The target was a nitroreductase/quinone reductase family protein from an unclassified Nocardioides, possibly just one domain of it. The site ran along an arginine-rich helix near the N-terminus and took in neighboring loops and a second helical stretch.

Target sequence: MAVFGHTPLTRLANRRLTRMVGRGRGPSFIRLLTVTGRRTGRPHTTPVVPVVRGADRWLVAAYGEVGWVRNARAAGVVTLSRGDTAETLRAVEVGPAEAVPVLRAYRALRPAGWVVRSHLAFGPRSSDAEIAAVAARHPVFRLVPR

Starting antibody Fv: VH: QVQLVQSGAEVKKPGSSVKVSCKASGYTSAYDDAHWVRQAPGQGLEWIGYINPGLGMLEYNQKFKDKATITADESTNTAYMELSSLRSEDTAVYYCARLEVILIYWGQGTLVTVSS VL: DIQMTQSPSTLSASVGDRVTITCSASSSIEDVHWYQQKPGKAPKLLIYTTDHLESGVPARFSGSGSGTEFTLTISSLQPDDFATYYCHQTDDDPYTFGQGTKVEVK

The two are predicted to dock like this:
């Protein structure tokens, strides 16, 4: 769901990041992701680390099909924010061919990739086929302007 | 087993500085928080600040922003805190603590005594 | 800054007593954490996120609360429990501690 996982311990770390990034503070590579809840209609906000490759940006579901993933699929639109800046983007779920290089880039991110590496069942020498199998459990979304 | 070992006690004169170290061993990473907490003689705990080198995070209690400088060496898994312009009221035990925002692992403490 | 105020500052009790320590926050917070400290030793985490016992902490310790009021309870005080207890908030920087509650022999 977030930069950190879903335990009570990691909820505190995610709340700290959400507060800091909402104030325009904290690591410059972290953004707040806001998605409309598919059942509640209410906004849900979580800190994320977008993968940036050239002009393109991506979100990786490091912890699998959690709530924000299902909400993003249903809404098709997300908000990415930091401090007083925000942008609304289309979230397009991608297939394995596009997901594989994004997952490689995400795992290699310093420092954020090191936080989530234990949840990605592949290594730096894994084949494209091995990573494609992992992509089934870790949805990837391309973020495009509306 | 995670262990936090701090540098030894220091006796300093007013106006000088001191650098306290905290080396982590066992399970840890450069991406964990390293917090500093002080305790003056007979007093309670006071949070100074933390560093998370992996996430590029560094925050200070505003009270200590001009007193303490927190750094880390990722290659040695060691956090540092330098106290400047020491005064007698800086006499305290200084603890390092990890992990994340919850302080699970604590060093043994470093007594800094400031006297003329 | 969020101020954390503990009550009482000192508590005299006997082995077997039920001990309750309160922690009041100056504004609403989500959680508190509780630490035990014995003389000459570093603090030890007892309870995190209000009501979760840290590994190895005896079941006689419990925590509760919400908003601005939080409690640590020792259901039946043991000789090992004479110590100073601190609450701690991490909702907003600076991450403040309460002033401490010393639990001592009656």
């Amino acid at each position: 769901m977030a930069v950190f996982g879903h335990t009570p311990l990691t909820r505190l770390a995610n709340r700290r990041l959400t507060r800091m990034v909402g104030r325009g503070r904290g690591p410059s590579f972290i953004r707040l992701l806001t998605v409309t809840g598919r059942r509640t209609g209410r906004p849900h906000t979580t800190p994320v680390v977008p993968v940036v490759r050239g002009a393109d940006r991506w979100l990786v579901a490091a912890y699998g099909e959690v709530g924000w993933v299902r909400n993003a699929r249903a809404a098709g639109v997300v908000t990415l924010s930091r401090g007083d800046t925000a942008e609304t983007l289309r979230a397009v779920e991608v297939g394995p061919a596009e997901a594989v290089p994004v997952l490689r880039a995400y795992r290699a991110l310093r420092p954020a990739g090191w936080v989530v590496r234990s949840h990605l069942a592949f290594g730096p020498r894994s084949s494209d086929a091995e990573i494609a199998a992992v992509a089934a459990r870790h949805p990837v979304f391309r973020l495009v302007p509306r | 087993q995670v262990q936090l070992v701090q540098s030894g006690a220091e006796v300093k004169k007013p106006g000088s500085s001191v650098k306290v170290s905290c080396k982590a061993s066992g399970y840890t990473s450069a991406y964990d928080d390293a917090h500093w907490v002080r305790q003056a003689p007979g007093q309670g705990l006071e949070w100074i600040g933390y560093i998370n080198p992996g996430l590029g995070m560094l925050e200070y209690n505003q009270k200590f922003k001009d007193k303490a400088t927190i750094t880390a060496d990722e290659s040695t898994n060691t956090a540092y805190m330098e106290l400047s312009s020491l005064r007698s009221e800086d006499t305290a035990v200084y603890y390092c603590a990890r992990l994340e925002v919850i302080l699970i692992y604590w060093g043994q403490g470093t007594l800094v005594t400031v006297s003329s | 800054d969020i101020q954390m105020t503990q009550s009482p500052s000192t508590l005299s009790a006997s082995v077997g007593d039920r001990v309750t320590i309160t922690c009041s926050a100056s504004s609403s917070i989500e959680d508190v954490h509780w630490y035990q400290q014995k003389p000459g030793k570093a603090p030890k985490l007892l309870i995190y996120t209000t009501d979760h016992l840290e590994s190895g902490v005896p079941a006689r310790f419990s925590g509760s609360g919400s908003g601005t009021e939080f409690t640590l309870t020792i259901s039946s005080l043991q000789p090992d429990d004479f110590a100073t207890y601190y609450c701690h908030q991490t909702d907003d920087d600076p991450y403040t501690f309460g002033q401490g509650t010393k639990v001592e022999v009656k």

All structures and binding outcomes here were computed, and none was measured. Binder residues carry H: or L: for the heavy or light chain, target residues have no prefix, and numbering is sequential along each chain.

In the starting model, CDR-H3 lay against L9, L12 and R16, while CDR-H2 reached F4, M20 and P27. Acidic residues from both chains paired with R15, R16, R19, R23 and R25.

Predicted binding after H:Y31L/H:V101D was far worse than that of the starting design. H:Y31 had hydrogen-bonded to R110 and rested on P111 and W114, while H:V101 had covered L12 and R16. The variant could not be placed reliably. Burying a carboxylate against L12 was a plausible cost, but so was losing the aromatic ring.

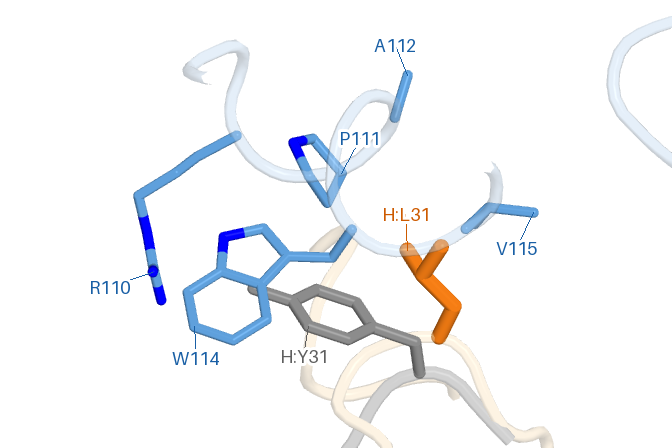
H:Y31L laid onto the earlier pose near R110, P111 and W114, with the old side chain gray, the new one orange and target residues blue. The close-ups each come from a single predicted structure, whose polar contacts are dashed; the discussion ignores those that don't recur across predictions.

For H:G54A/H:I104V, predicted affinity was essentially unaltered. H:G54 had only grazed P111, H:I104 had leaned on L9, and neither replacement kept a steady contact. Those interactions seemed dispensable, and the starting design stayed in place.

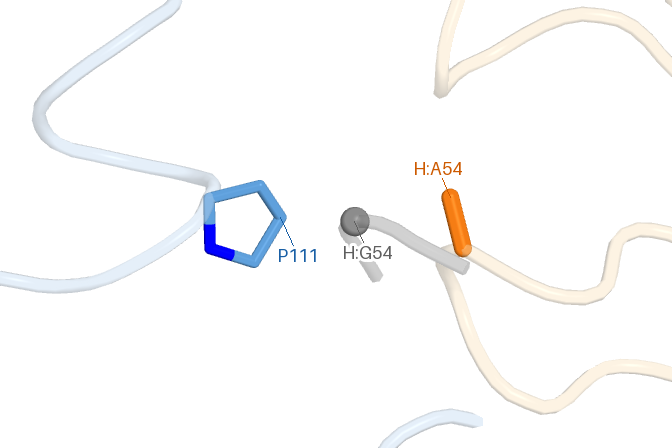
H:G54A beside target P111.

For H:L55F, the model expected binding to rise. The leucine in CDR-H2 had met only F4, whereas phenylalanine reached V3, F4, P27, P111 and V115. The larger ring probably filled this hydrophobic patch more fully, outweighing a lost contact between H:M57 and L17. This became the best design so far.

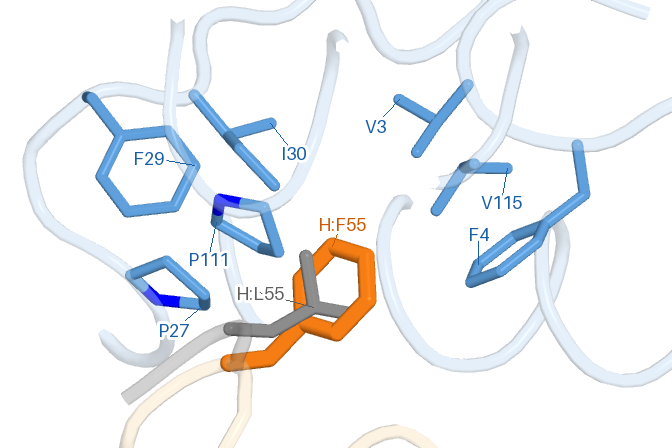
H:L55F among target V3, F4, P27, P111 and V115.

H:Y31F roughly matched the best design so far in predicted binding. Removing the hydroxyl cost the hydrogen bond to R110, but the ring stayed on P111 and W114, and H:Y50 gained a hydrogen bond to R16. The hydroxyl appeared to offer little net benefit. The variant was not adopted.

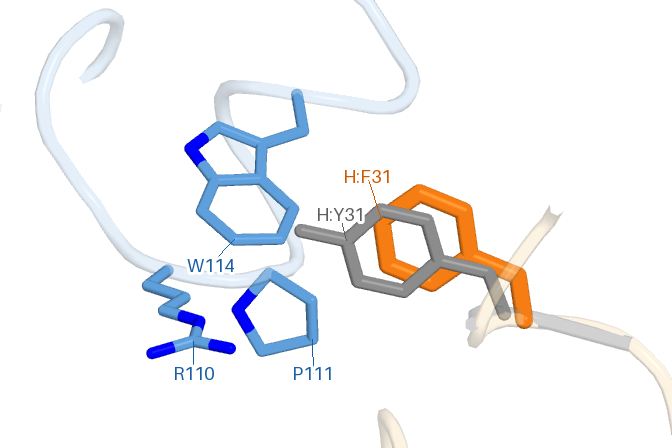
H:Y31F with target R110, P111 and W114.

Modelled binding after H:Y31F/H:E100P/L:D91E was better than that of the best design so far. H:F31 gave up the R110 hydrogen bond but touched V115 as well as P111 and W114. In CDR-H3, proline exchanged a salt bridge to R16 for glancing contact with A13 and R16. L:E91 kept the backbone hydrogen bond to R19 without the aspartate's bridge to R15, and H:M57 regained L17.

The contacts alone did not clearly explain the gain, though proline may have stiffened its loop in a useful shape. Since H:Y31F alone had been neutral, the other edits or the combination probably mattered. All three were carried forward.

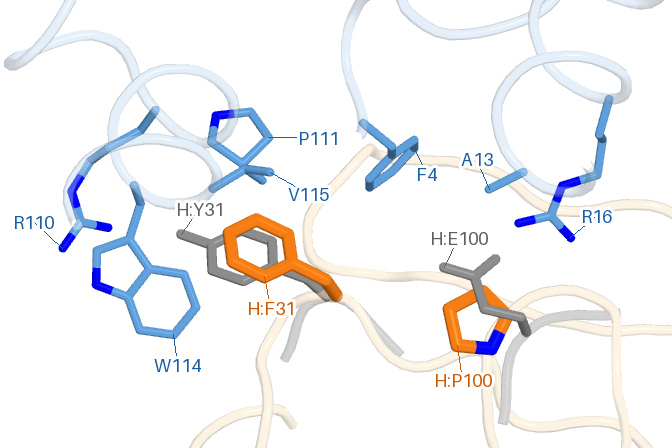
H:Y31F and H:E100P with target A13, R16, P111, W114 and V115.

With L:D31G/L:D92I, computed affinity was severely compromised. L:D31 in CDR-L1 had paired with R15, and L:D92 in CDR-L3 with R23. No dependable pose emerged, plausibly because two negative charges facing a very positive helix had been removed at once.

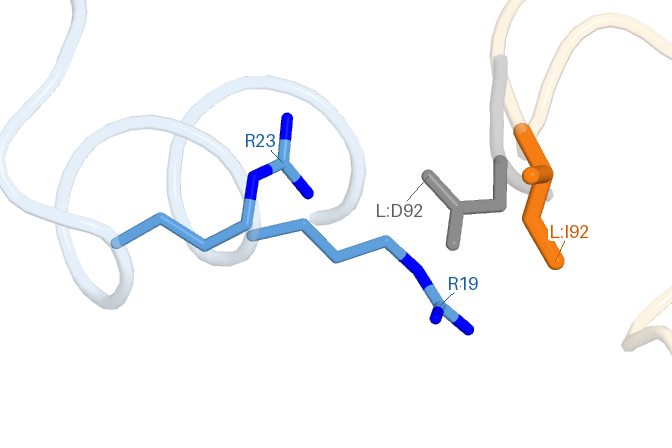
L:D92I near target R19 and R23.

For H:F55D/L:E30Q, the model expected binding to fall sharply. H:F55 had been nestled among V3, F4, P27, F29, I30, P111 and V115, and L:E30 had lain along R15. The new complex was too uncertain to read contacts from. A small, charged aspartate in that greasy patch was the likelier culprit, although the light chain also lost a charge.

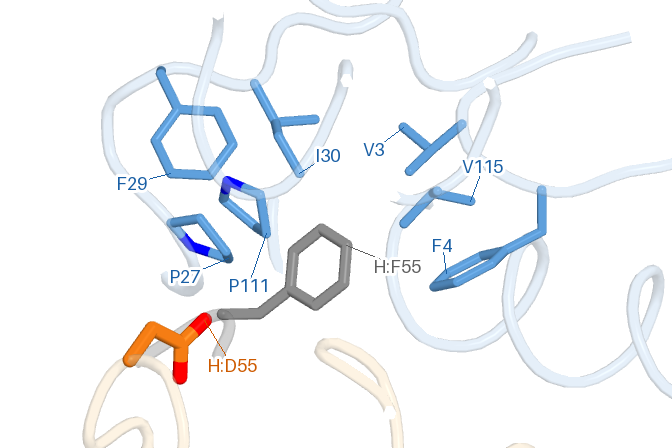
H:F55D laid onto the earlier pose among target F4, P27, F29, I30 and V115.

H:G54N underperformed the best design so far by a wide predicted margin. Where glycine had skimmed P111, asparagine pressed on W114, while H:F31 lost both P111 and W114 and H:Y50 came off R16. Alanine had been tolerated in an earlier pair, so the larger, polar amide may have crowded its neighbors out of position.

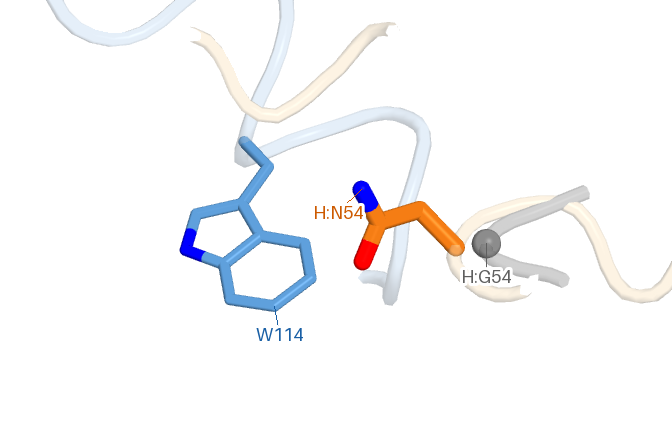
H:G54N beside target W114.

Predicted binding after H:A30I/H:V101W was far worse than that of the best design so far. H:I30 reached P111 and W114, where alanine had made no steady contact, but H:W101 kept only A13 of the valine's L12, A13 and R16. H:Y50 lost R16, and H:F55 lost V3 and V115. New contacts from H:M57 to G26 and L:Y95 to R16 did not compensate. The bulky indole may have shifted the binder on the helix, though the edits were not separated.

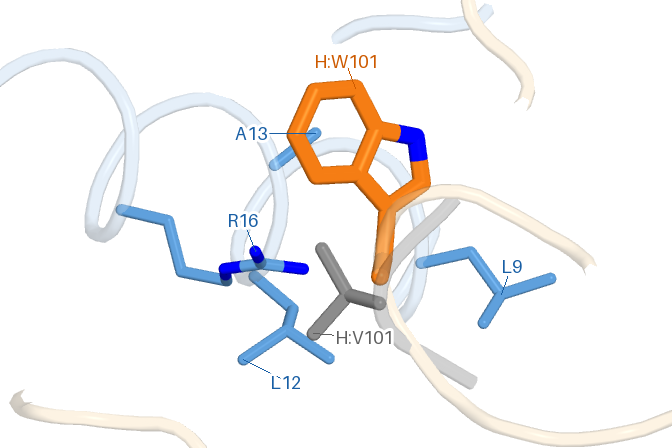
H:V101W with target L9, L12, A13 and R16.

For H:L99G/H:I102V, predicted affinity improved. Neither residue at H:99 held a steady target contact, and valine at H:102 stayed on L9 as isoleucine had. Meanwhile, H:F31 traded P111 for F4. These contacts offered no clear explanation, but trimming CDR-H3 might have let it settle more comfortably. Both edits were kept.

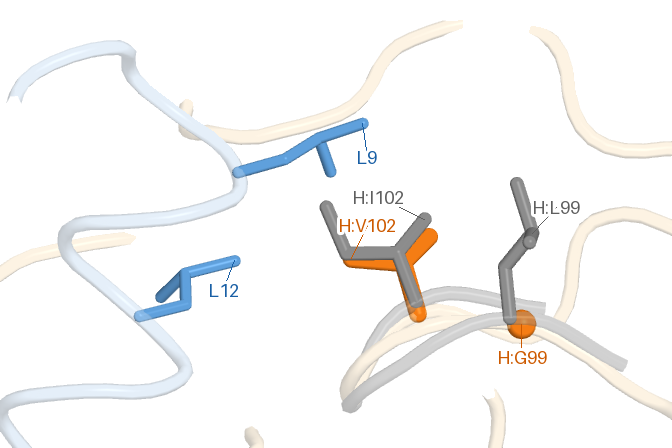
H:I102V and H:L99G near target L9 and L12.

For H:Y50M/H:E59D/L:T49I, the model expected binding to fall. Methionine only brushed R16, which the tyrosine had supported. H:D59 paired with R25, giving up the glutamate's R19 bridge and M20 contact. In CDR-L2, isoleucine added L9 to the threonine's P8 and L12, yet L:H33 lost L12 and L:Y95 lost its hydrogen bond to R19. A looser hold on R16 and R19 may have outweighed the added packing.

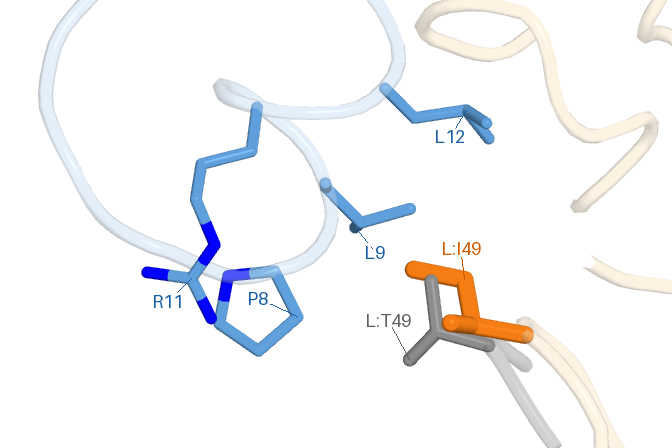
L:T49I with target P8, L9, R11 and L12.

L:T90E underperformed the best design so far in the prediction. The CDR-L3 threonine had hardly reached L12, while glutamate formed a salt bridge with R15, so the contacts did not account for the drop. With L:D31 and L:E91 already serving R15, another acid perhaps cost more in repulsion and desolvation than it returned.

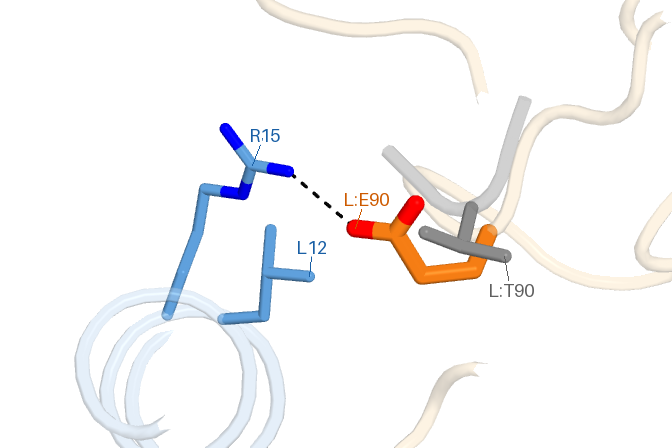
L:T90E near target L12 and R15.

Computed binding after H:Y50H/L:D92T was far worse than that of the best design so far. Histidine stayed against R16 and added a hydrogen bond, but threonine merely grazed R19 where aspartate had bridged both R19 and R23. H:E59 and L:Y95 also lost their bonds to R19. Unravelling that network seemed the likelier cause, despite a new bridge from L:E30 to R15 and a backbone hydrogen bond from L:T90 to R19.

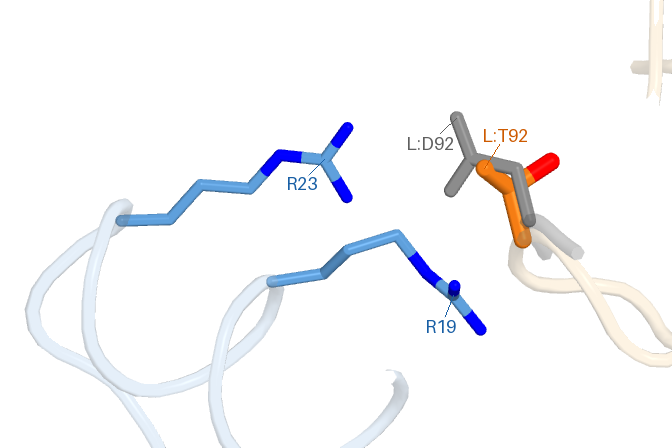
L:D92T near target R19 and R23.

With H:Y50W/H:P100H/L:D93Y, modelled affinity was compromised. Tryptophan kept R16 and added M20, but histidine replaced the proline's packing on L9 with faint contacts to F4 and L9. L:Y93 gave up the R23 salt bridge and only skimmed R16 and M20. H:F31 also lost F4, H:F55 lost F29 and H:E59 lost R19, suggesting that the three larger side chains together disturbed the fit.

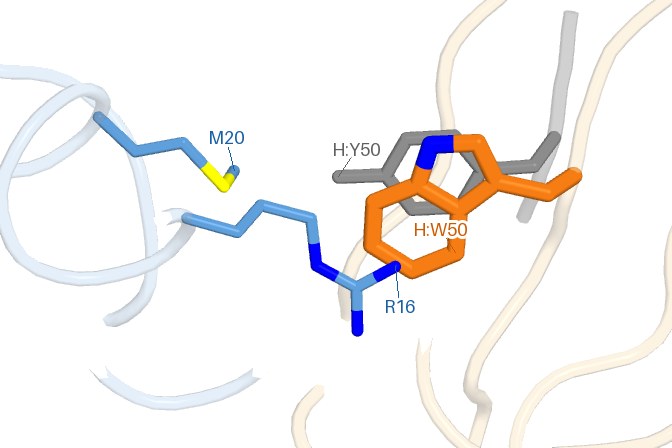
H:Y50W with target R16 and M20.

For H:P100Y/L:E30D/L:T49L, the model expected binding to drop. Tyrosine met F4 instead of the proline's L9, the shorter acid scarcely reached R15, and leucine kept the threonine's P8 and L12. Elsewhere, H:F31 lost F4, H:E59 lost R19 and H:V101 lost A13. The tyrosine may have displaced H:F31, though its share of the loss was unresolved.

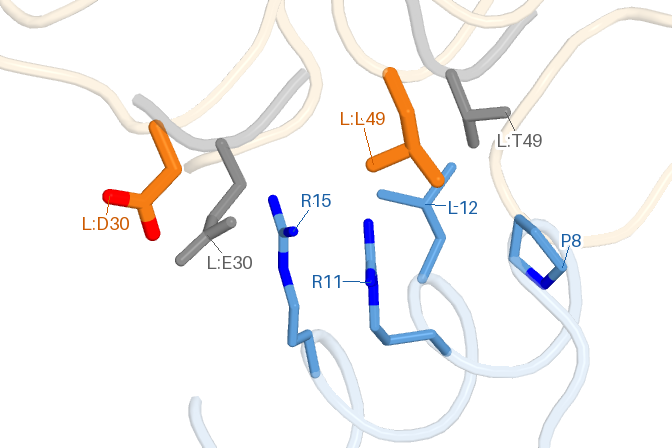
L:T49L and L:E30D with target P8, R11, L12 and R15.

H:M57L/H:G99L fell short of the best design so far in predicted binding. H:L57 kept the methionine's M20 and P27, and H:99 again had no steady partner, but H:F55 lost F29 and H:V101 lost A13. The effect looked indirect. It was consistent with a preference for glycine at H:99, although losing the flexible methionine could also have contributed.

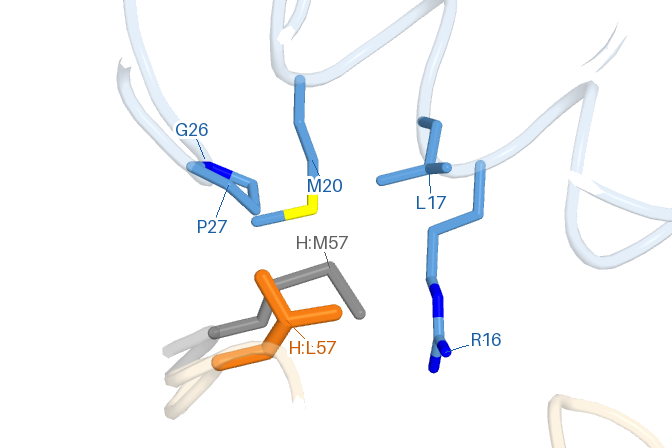
H:M57L with target L17, M20, G26 and P27.

The best design overall carried H:Y31F/H:L55F/H:L99G/H:E100P/H:I102V/L:D91E. It was predicted to bind far better than the start, with a confidently modelled interface.

Final sequence: VH: QVQLVQSGAEVKKPGSSVKVSCKASGYTSAFDDAHWVRQAPGQGLEWIGYINPGFGMLEYNQKFKDKATITADESTNTAYMELSSLRSEDTAVYYCARGPVVLIYWGQGTLVTVSS VL: DIQMTQSPSTLSASVGDRVTITCSASSSIEDVHWYQQKPGKAPKLLIYTTDHLESGVPARFSGSGSGTEFTLTISSLQPDDFATYYCHQTEDDPYTFGQGTKVEVK

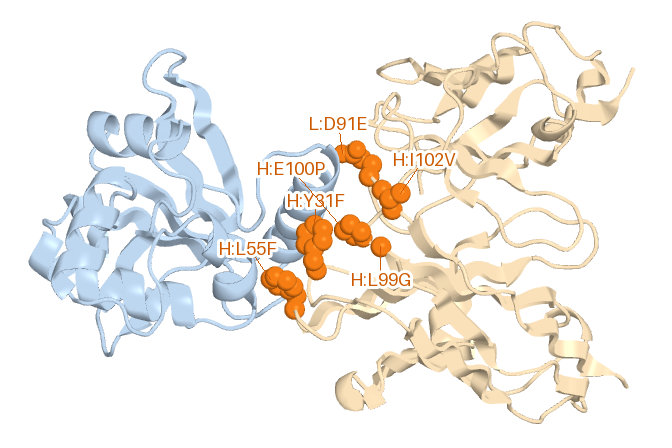
The whole final complex, with the target pale blue, the binder pale orange and side chains that differ from the start as orange spheres.

Against this target, the predictions favored a hydrophobic anchor alongside well-placed acids. The clearest preference was phenylalanine at H:55, the only gain traced to a single edit, in the patch around F4, P27 and V115. Along L9, L12 and A13, they favored a compact CDR-H3 with H:P100, H:V101 and H:V102 preceded by H:G99, though that evidence came from combined edits. Either phenylalanine or tyrosine served at H:31.

In the favored arrangement, L:D31 and L:E91 paired with R15, H:D33 and the ring of H:Y50 held R16, H:E59 and L:D92 met R19, and L:D92 and L:D93 met R23. The predictions argued against asparagine at H:54 and an extra acid at L:90. They also disfavored combinations that removed L:D92, replaced H:Y50, put charge at H:55 or H:101, or introduced aromatic bulk at H:100 or H:101. A new contact was generally no bargain when the interactions around the arginines loosened with it.